Mutational analysis of a nanobody designed against a Sphingobacterium response regulator

An arginine projecting from a helix marked the binding site on the target, a DNA-binding NarL/FixJ family response regulator from an unclassified Sphingobacterium. The site also included a largely hydrophobic strand and several acidic residues. All structures and mutational effects described here came from computation, and none was measured experimentally.

Target sequence: MKSSIFIDGQIGIRIVDDSAIYRRLLSLLIEKDDRFLLLGVFNSGYDLISNMKDTCFSPSVCLLDILMPKYNGVETSRLLQINYPNIISYGLSTLHDGLMVQQMYQNGVKQVFQKGNYQLAYFLDVIYDDCSKIMD

Starting nanobody: EVQLVESGGGLVQAGGSLRLSCAASGFTSTIYLSYWYRQAPGKEREWVAAITYKGRTAYADSVKGRFTISRDNSKNTVYLQMNSLKPEDTAVYYCNVNMITDDFTQKSYWGQGTQVTVSS

Residues were numbered sequentially along each chain, not by an antibody scheme. Initially, the binder's CDR3 lay against target Arg23 and Val41, CDR1 against Glu31 and Leu39, and CDR2 against Gln10 and the region around Glu31.

1. Methionine in place of Gln106, in CDR3, gave higher predicted affinity. Both residues hydrogen-bonded backbone to backbone with target Val41, but methionine also packed against Leu38, Gly40 and Val41. Its flexible, nonpolar side chain probably suited this strand better than an amide. The variant became the running best.

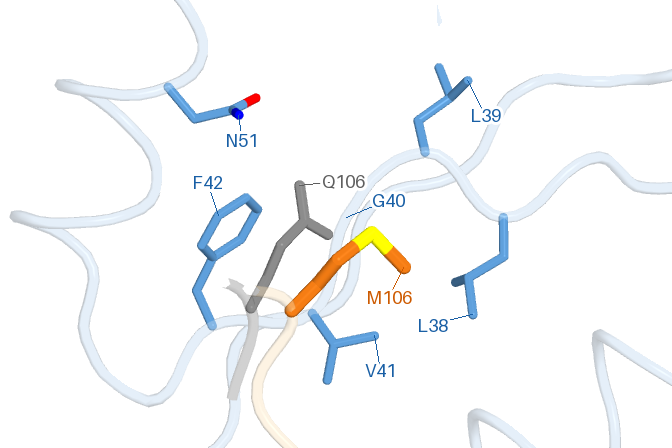
Methionine (orange) in place of Gln106 (gray), with target residues including Leu38, Gly40 and Val41 in blue. Here and below, any dashes link polar atoms that lie close in one sampled model; the discussion ignores those that don't recur across predictions.

2. Tyrosine in place of Ala58 (CDR2), with aspartate in place of Met106, left predicted binding essentially unchanged. In a shifted pose, Tyr58 lay against target Ile7, Asp8, Cys56 and Phe57, whereas alanine had only grazed Ile7 and Asp8. Asp106 lost target Leu38 but added a hydrogen bond to the Val41 backbone. Gains and losses may have cancelled, and neither mutation was kept.

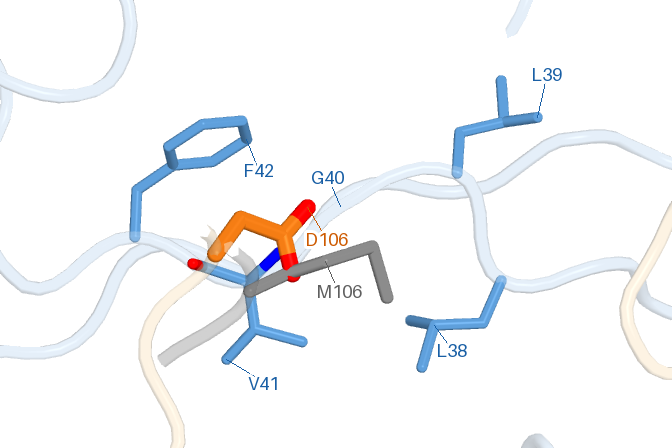
Aspartate in place of Met106, beside target Leu38 to Phe42.

3. A CDR3 variant with tyrosine in place of Phe104 and valine in place of Thr105 outperformed the running best in silico. Tyr104 kept the backbone hydrogen bond to target Arg23 and packed against it as well as Arg24, while Val105 retained target Arg23 and Asn43 but not Phe42. Aromatic rings pair well with arginine, although the mutations' contributions were not separated. Both were carried forward.

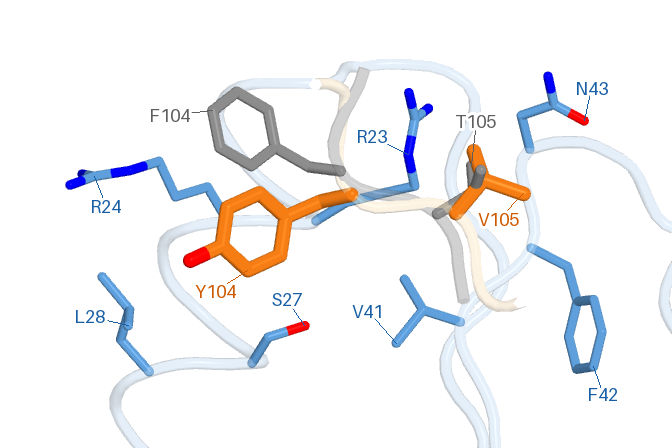
Tyrosine in place of Phe104 and valine in place of Thr105, with target Arg23, Arg24 and Asn43.

4. With leucine in place of Thr52, in CDR2, predicted binding was weaker. Leucine met only target Leu37, as threonine had. Elsewhere, binder Met106 lost target Leu38 and binder Trp110 gained Asp54. These small changes did not clearly explain the decline.

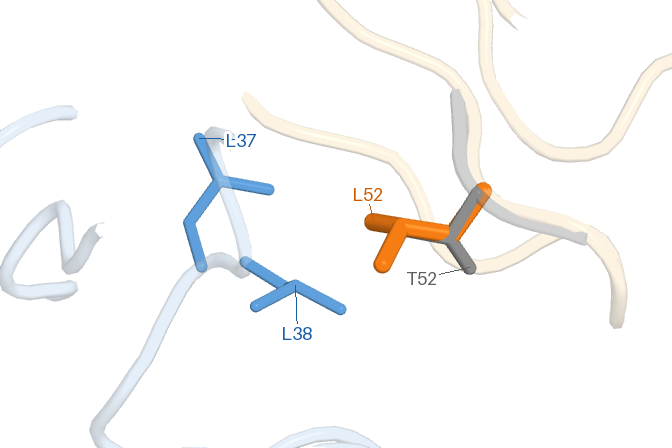
Leucine in place of Thr52 near target Leu37 and Leu38, with the old binder laid onto the new pose.

5. Leucine in place of Tyr32 (CDR1) and serine in place of Tyr53 (CDR2) together lowered predicted affinity. Leu32 still touched target Leu38 but gave up the hydrogen bond and packing with Glu31. Ser53 scarcely reached the target, whereas Tyr53 had covered Glu31, Leu37 and Leu38 and bonded to the Leu38 backbone. Removing both rings probably left this patch poorly covered.

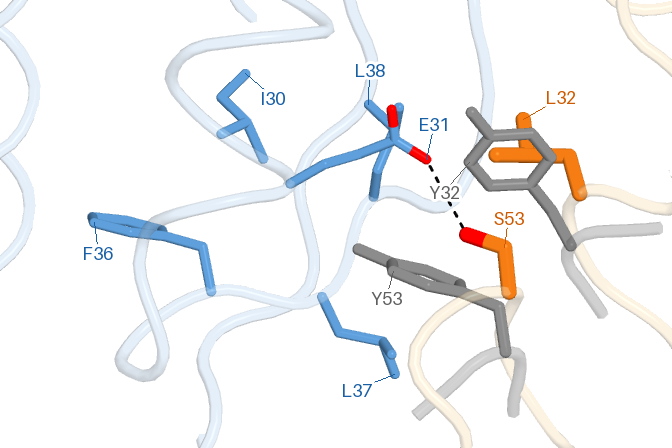
Leucine in place of Tyr32 and serine in place of Tyr53, with target Glu31, Leu37 and Leu38.

6. Tryptophan in place of Tyr104, glutamine in place of Met106 and aspartate in place of Ser108 were jointly predicted to be severely damaging. The pose shifted, and Trp104 extended to target Ser27 and Leu28, while Asp108 found no stable partner. Gln106 stayed on target Val41 and reached Phe42 but lost Leu38, Leu39 and Gly40. Given variant 1, this reversion probably contributed.

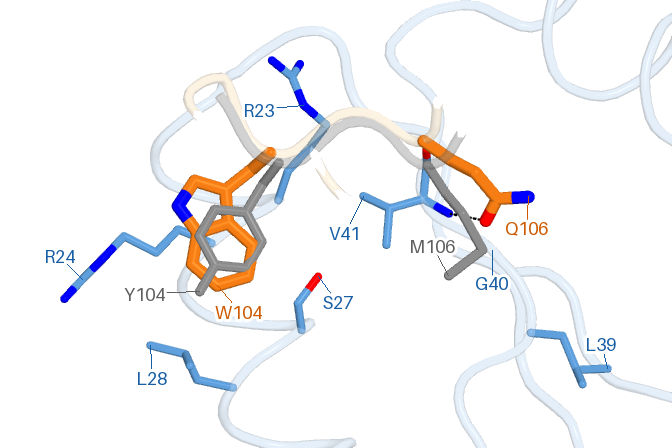
Tryptophan in place of Tyr104 and glutamine in place of Met106, with target Arg23, Arg24, Leu28 and Val41.

7. The variant with leucine in place of Tyr32, lysine in place of Arg56 (CDR2) and glutamine in place of Asn98 (CDR3) underperformed in silico. In an altered pose, Lys56 formed a salt bridge with target Asp8, and Gln98 a hydrogen bond with Asn51. These gains apparently did not offset the losses, which included the hold of binder Tyr32 on target Glu31.

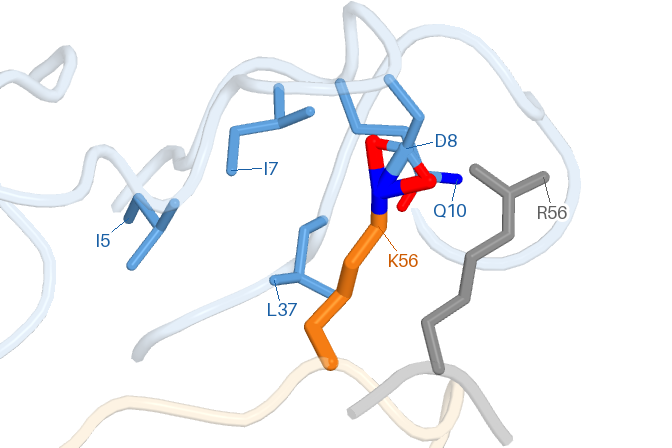
Lysine in place of Arg56, with target Ile7, Asp8 and Gln10.

8. Leucine in place of Ile100, in CDR3, weakened predicted binding. Isoleucine had only brushed target Leu38 and Val41, and leucine made no lasting contact. So small a difference at the interface did not readily account for the result.

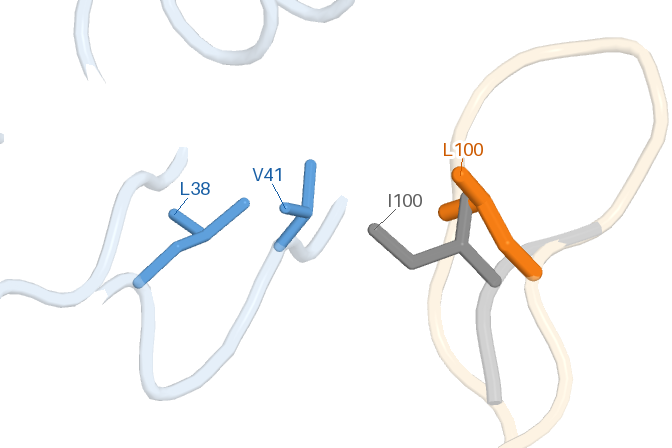
Leucine in place of Ile100, near target Leu38 and Val41.

9. When leucine in place of Tyr32, serine in place of Tyr53 and leucine in place of Ile100 were combined, predicted affinity was lower. Leu100 now rested on target Val41, but the tyrosines' hydrogen bonds and much of their packing were lost, suggesting the same weakness as in variant 5.

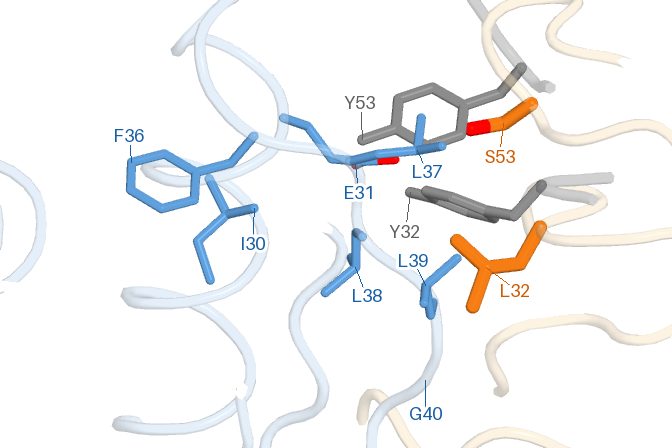
Leucine in place of Tyr32 and serine in place of Tyr53, with target Glu31 and Phe36 to Gly40.

10. Tryptophan in place of Leu33, in CDR1, was predicted to be damaging. Leucine had fitted against target Leu37 and Leu39, whereas tryptophan merely skimmed Leu38. The indole was probably too bulky to occupy the same space.

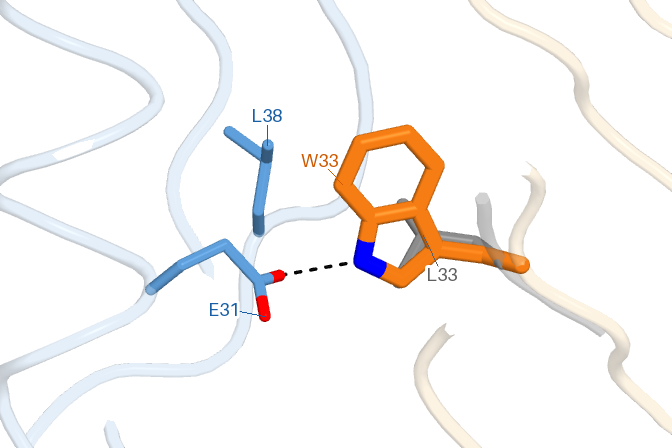
Tryptophan in place of Leu33 near target Glu31 and Leu38, with the old binder laid onto the new pose.

11. Phenylalanine in place of Tyr35, in CDR1, was predicted to be tolerated, with no clear gain. The ring stayed on target Phe57 and exchanged Ile5 for Leu39, suggesting that the hydroxyl was dispensable among these nonpolar neighbours. The running best kept tyrosine.

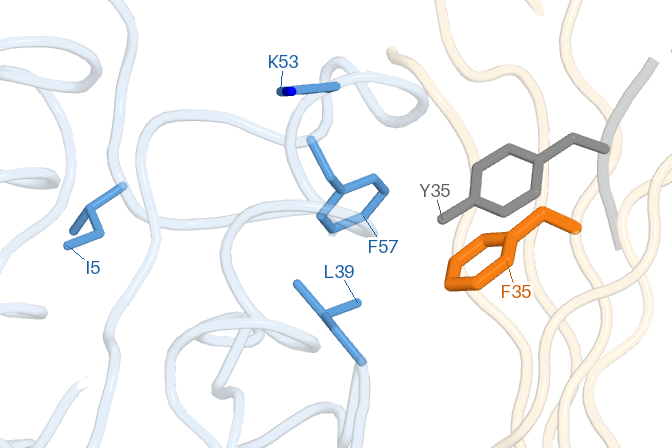
Phenylalanine in place of Tyr35, with target Ile5, Leu39 and Phe57.

12. Aspartate in place of Thr57 (CDR2), tyrosine in place of Asn98 and glutamine in place of Tyr104 made predicted binding much weaker. Gln104 kept the backbone hydrogen bond to target Arg23 but no longer packed against it. Binder positions 57 and 98 had no persistent contacts before or after, leaving the size of the drop unexplained.

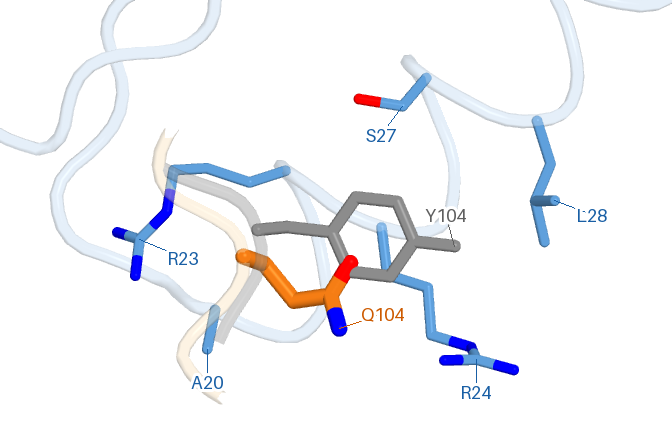
Glutamine in place of Tyr104, with target Arg23, Arg24 and Ser27.

13. With valine in place of Leu33 and glutamine in place of Met106, predicted affinity was far lower. The shorter Val33 lost target Leu37 and Leu39. Gln106 hydrogen-bonded to the target Val41 backbone but packed only against Gly40. Both mutations removed nonpolar contact with the same stretch, and their costs may have added up.

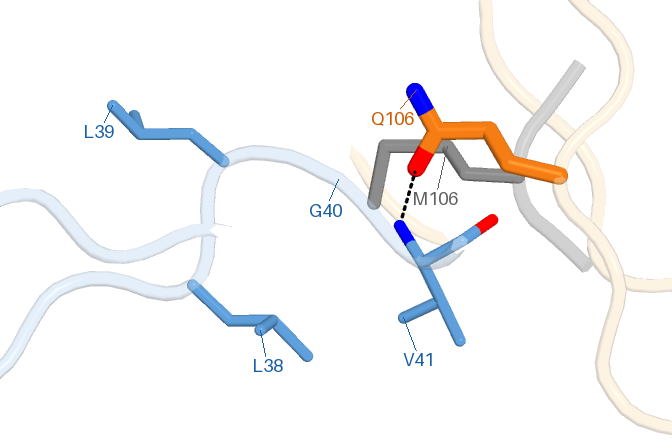
Glutamine in place of Met106, beside target Leu38 to Val41.

14. Asparagine in place of Tyr104 underperformed in silico. The backbone hydrogen bond to target Arg23 and the contact with Arg24 survived, but packing against Arg23 did not. This single mutation supported a role for the ring in covering the arginine.

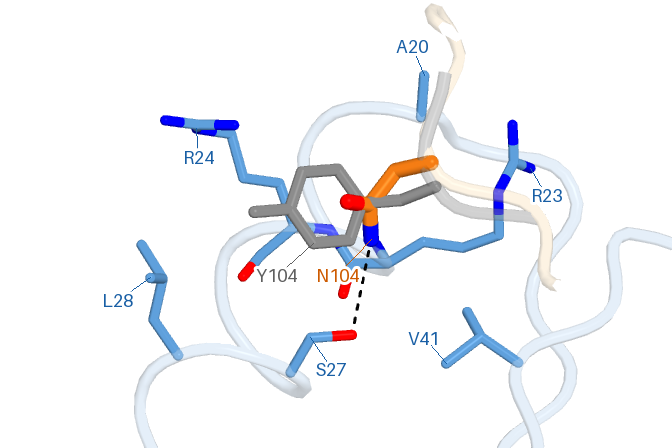
Asparagine in place of Tyr104, with target Arg23, Arg24 and Ser27.

15. Leucine in place of Thr52, serine in place of Tyr53 and lysine in place of Arg56 were together predicted to be advantageous. Leu52 left target Leu37 for a hydrophobic cluster of Ile7, Leu39 and Phe57, while Ser53 gave up nearly all of the tyrosine's contacts. Arg56 had touched target Ile7 and bonded to the Asp8 backbone, whereas Lys56 formed a salt bridge with Asp8, bonded to Gln10 and lay against Leu37. Each mutation had appeared in a poorer variant, so the benefit probably depended on context, perhaps because the small serine let CDR2 settle differently. This variant became the running best.

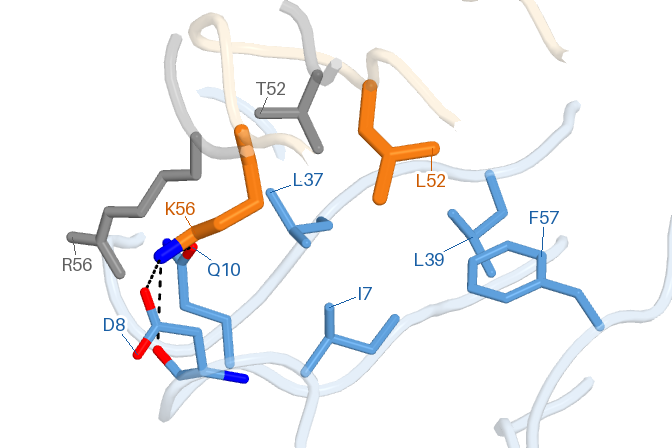
Lysine in place of Arg56 and leucine in place of Thr52, with target Ile7, Asp8, Gln10, Leu39 and Phe57.

16. Glycine in place of Ser29, in CDR1, sharply lowered predicted affinity. Neither residue steadily touched the target, but binder Leu52 slipped from target Ile7 and Leu39 to Leu37, and Lys56 lost its packing against Asp8. The effect was presumably indirect, possibly through greater loop flexibility.

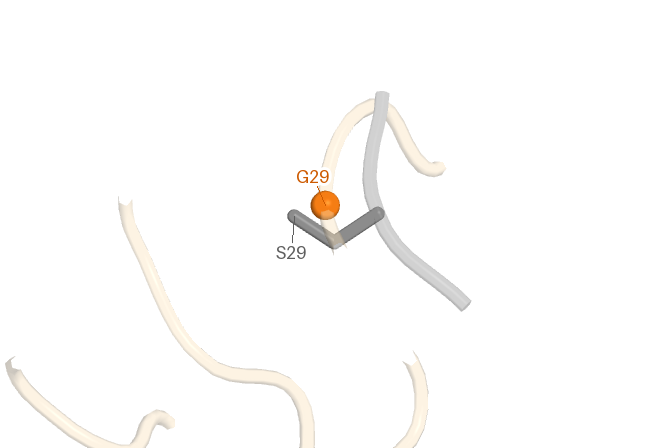
Glycine in place of Ser29, with no target residue near enough to draw.

17. For arginine in place of Thr30 (CDR1), leucine in place of Tyr32 and leucine in place of Ile100, predicted binding was weaker. Arg30 gained a salt bridge to target Glu31 as position 32 lost its hydrogen bond and packing there. Leu100 stayed on target Val41, but binder Met106 lost its packing against that residue. The new charge pair apparently could not compensate.

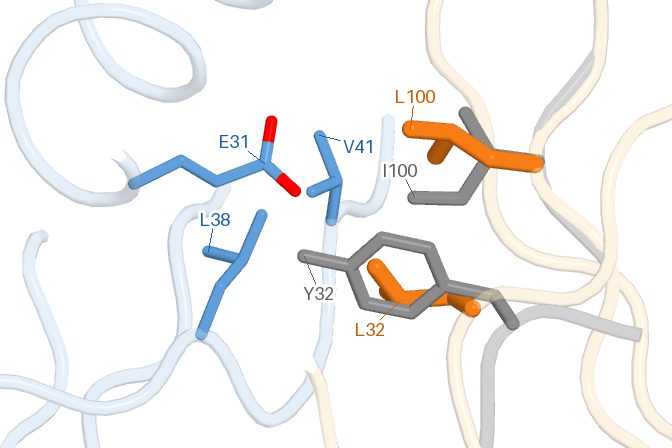
Leucine in place of both Tyr32 and Ile100, with target Glu31, Leu38 and Val41.

18. Tryptophan in place of Asp103 and histidine in place of Val105, both in CDR3, gave lower predicted affinity. Trp103 preserved the backbone hydrogen bond to target Arg23 but not the salt bridge. His105 stayed on target Asn43 and bonded to Asp47, but left Arg23. A looser grip on this arginine was a plausible cause.

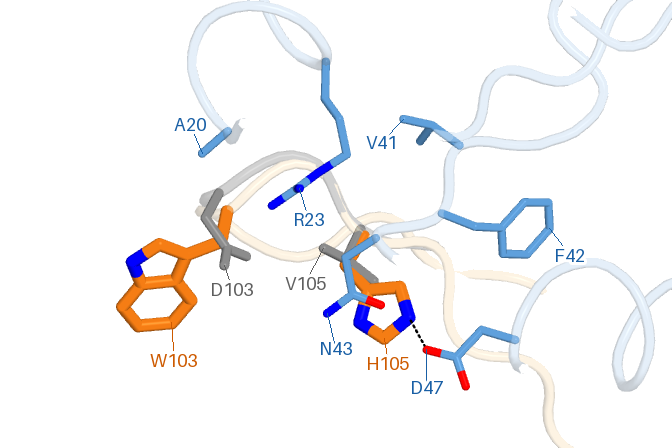
Histidine in place of Val105 and tryptophan in place of Asp103, with target Arg23, Asn43 and Asp47.

Variant 15 was the best design overall, carrying Leu52, Ser53, Lys56, Tyr104, Val105 and Met106. It far outperformed the starting nanobody in silico, and its interface was predicted with confidence.

Final nanobody: EVQLVESGGGLVQAGGSLRLSCAASGFTSTIYLSYWYRQAPGKEREWVAAILSKGKTAYADSVKGRFTISRDNSKNTVYLQMNSLKPEDTAVYYCNVNMITDDYVMKSYWGQGTQVTVSS

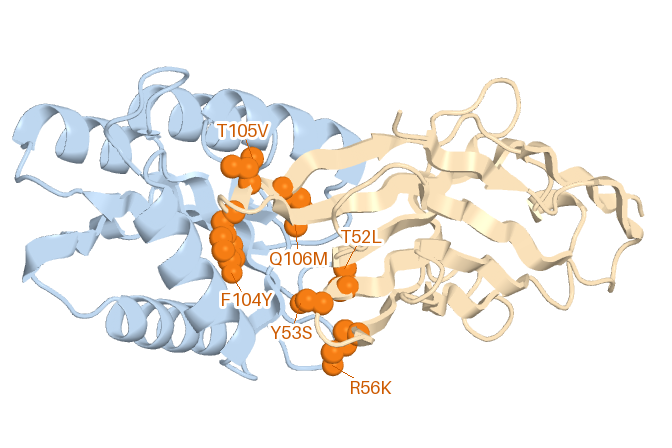
The final complex, with the target in pale blue, the binder in pale orange and side chains that differ from the start as orange spheres.

The predictions favored a binder that covered the target's hydrophobic strand and engaged the charges around it. In CDR3, this meant methionine at 106, with its backbone paired to target Val41, and an acidic residue at 103, tyrosine at 104 and a compact side chain at 105 around target Arg23. In CDR2, they favored leucine at 52 for the cluster around target Phe57, serine at 53 and lysine at 56 for target Asp8, taken as a set. In CDR1, they favored leucine at 33, an aromatic ring at 35 and probably tyrosine at 32 for target Glu31, although that tyrosine was never changed alone. They disfavored glutamine at 106, amide side chains at 104, tryptophan at 33, leucine at 100 and glycine at 29, even though the last position made no steady contact with the target.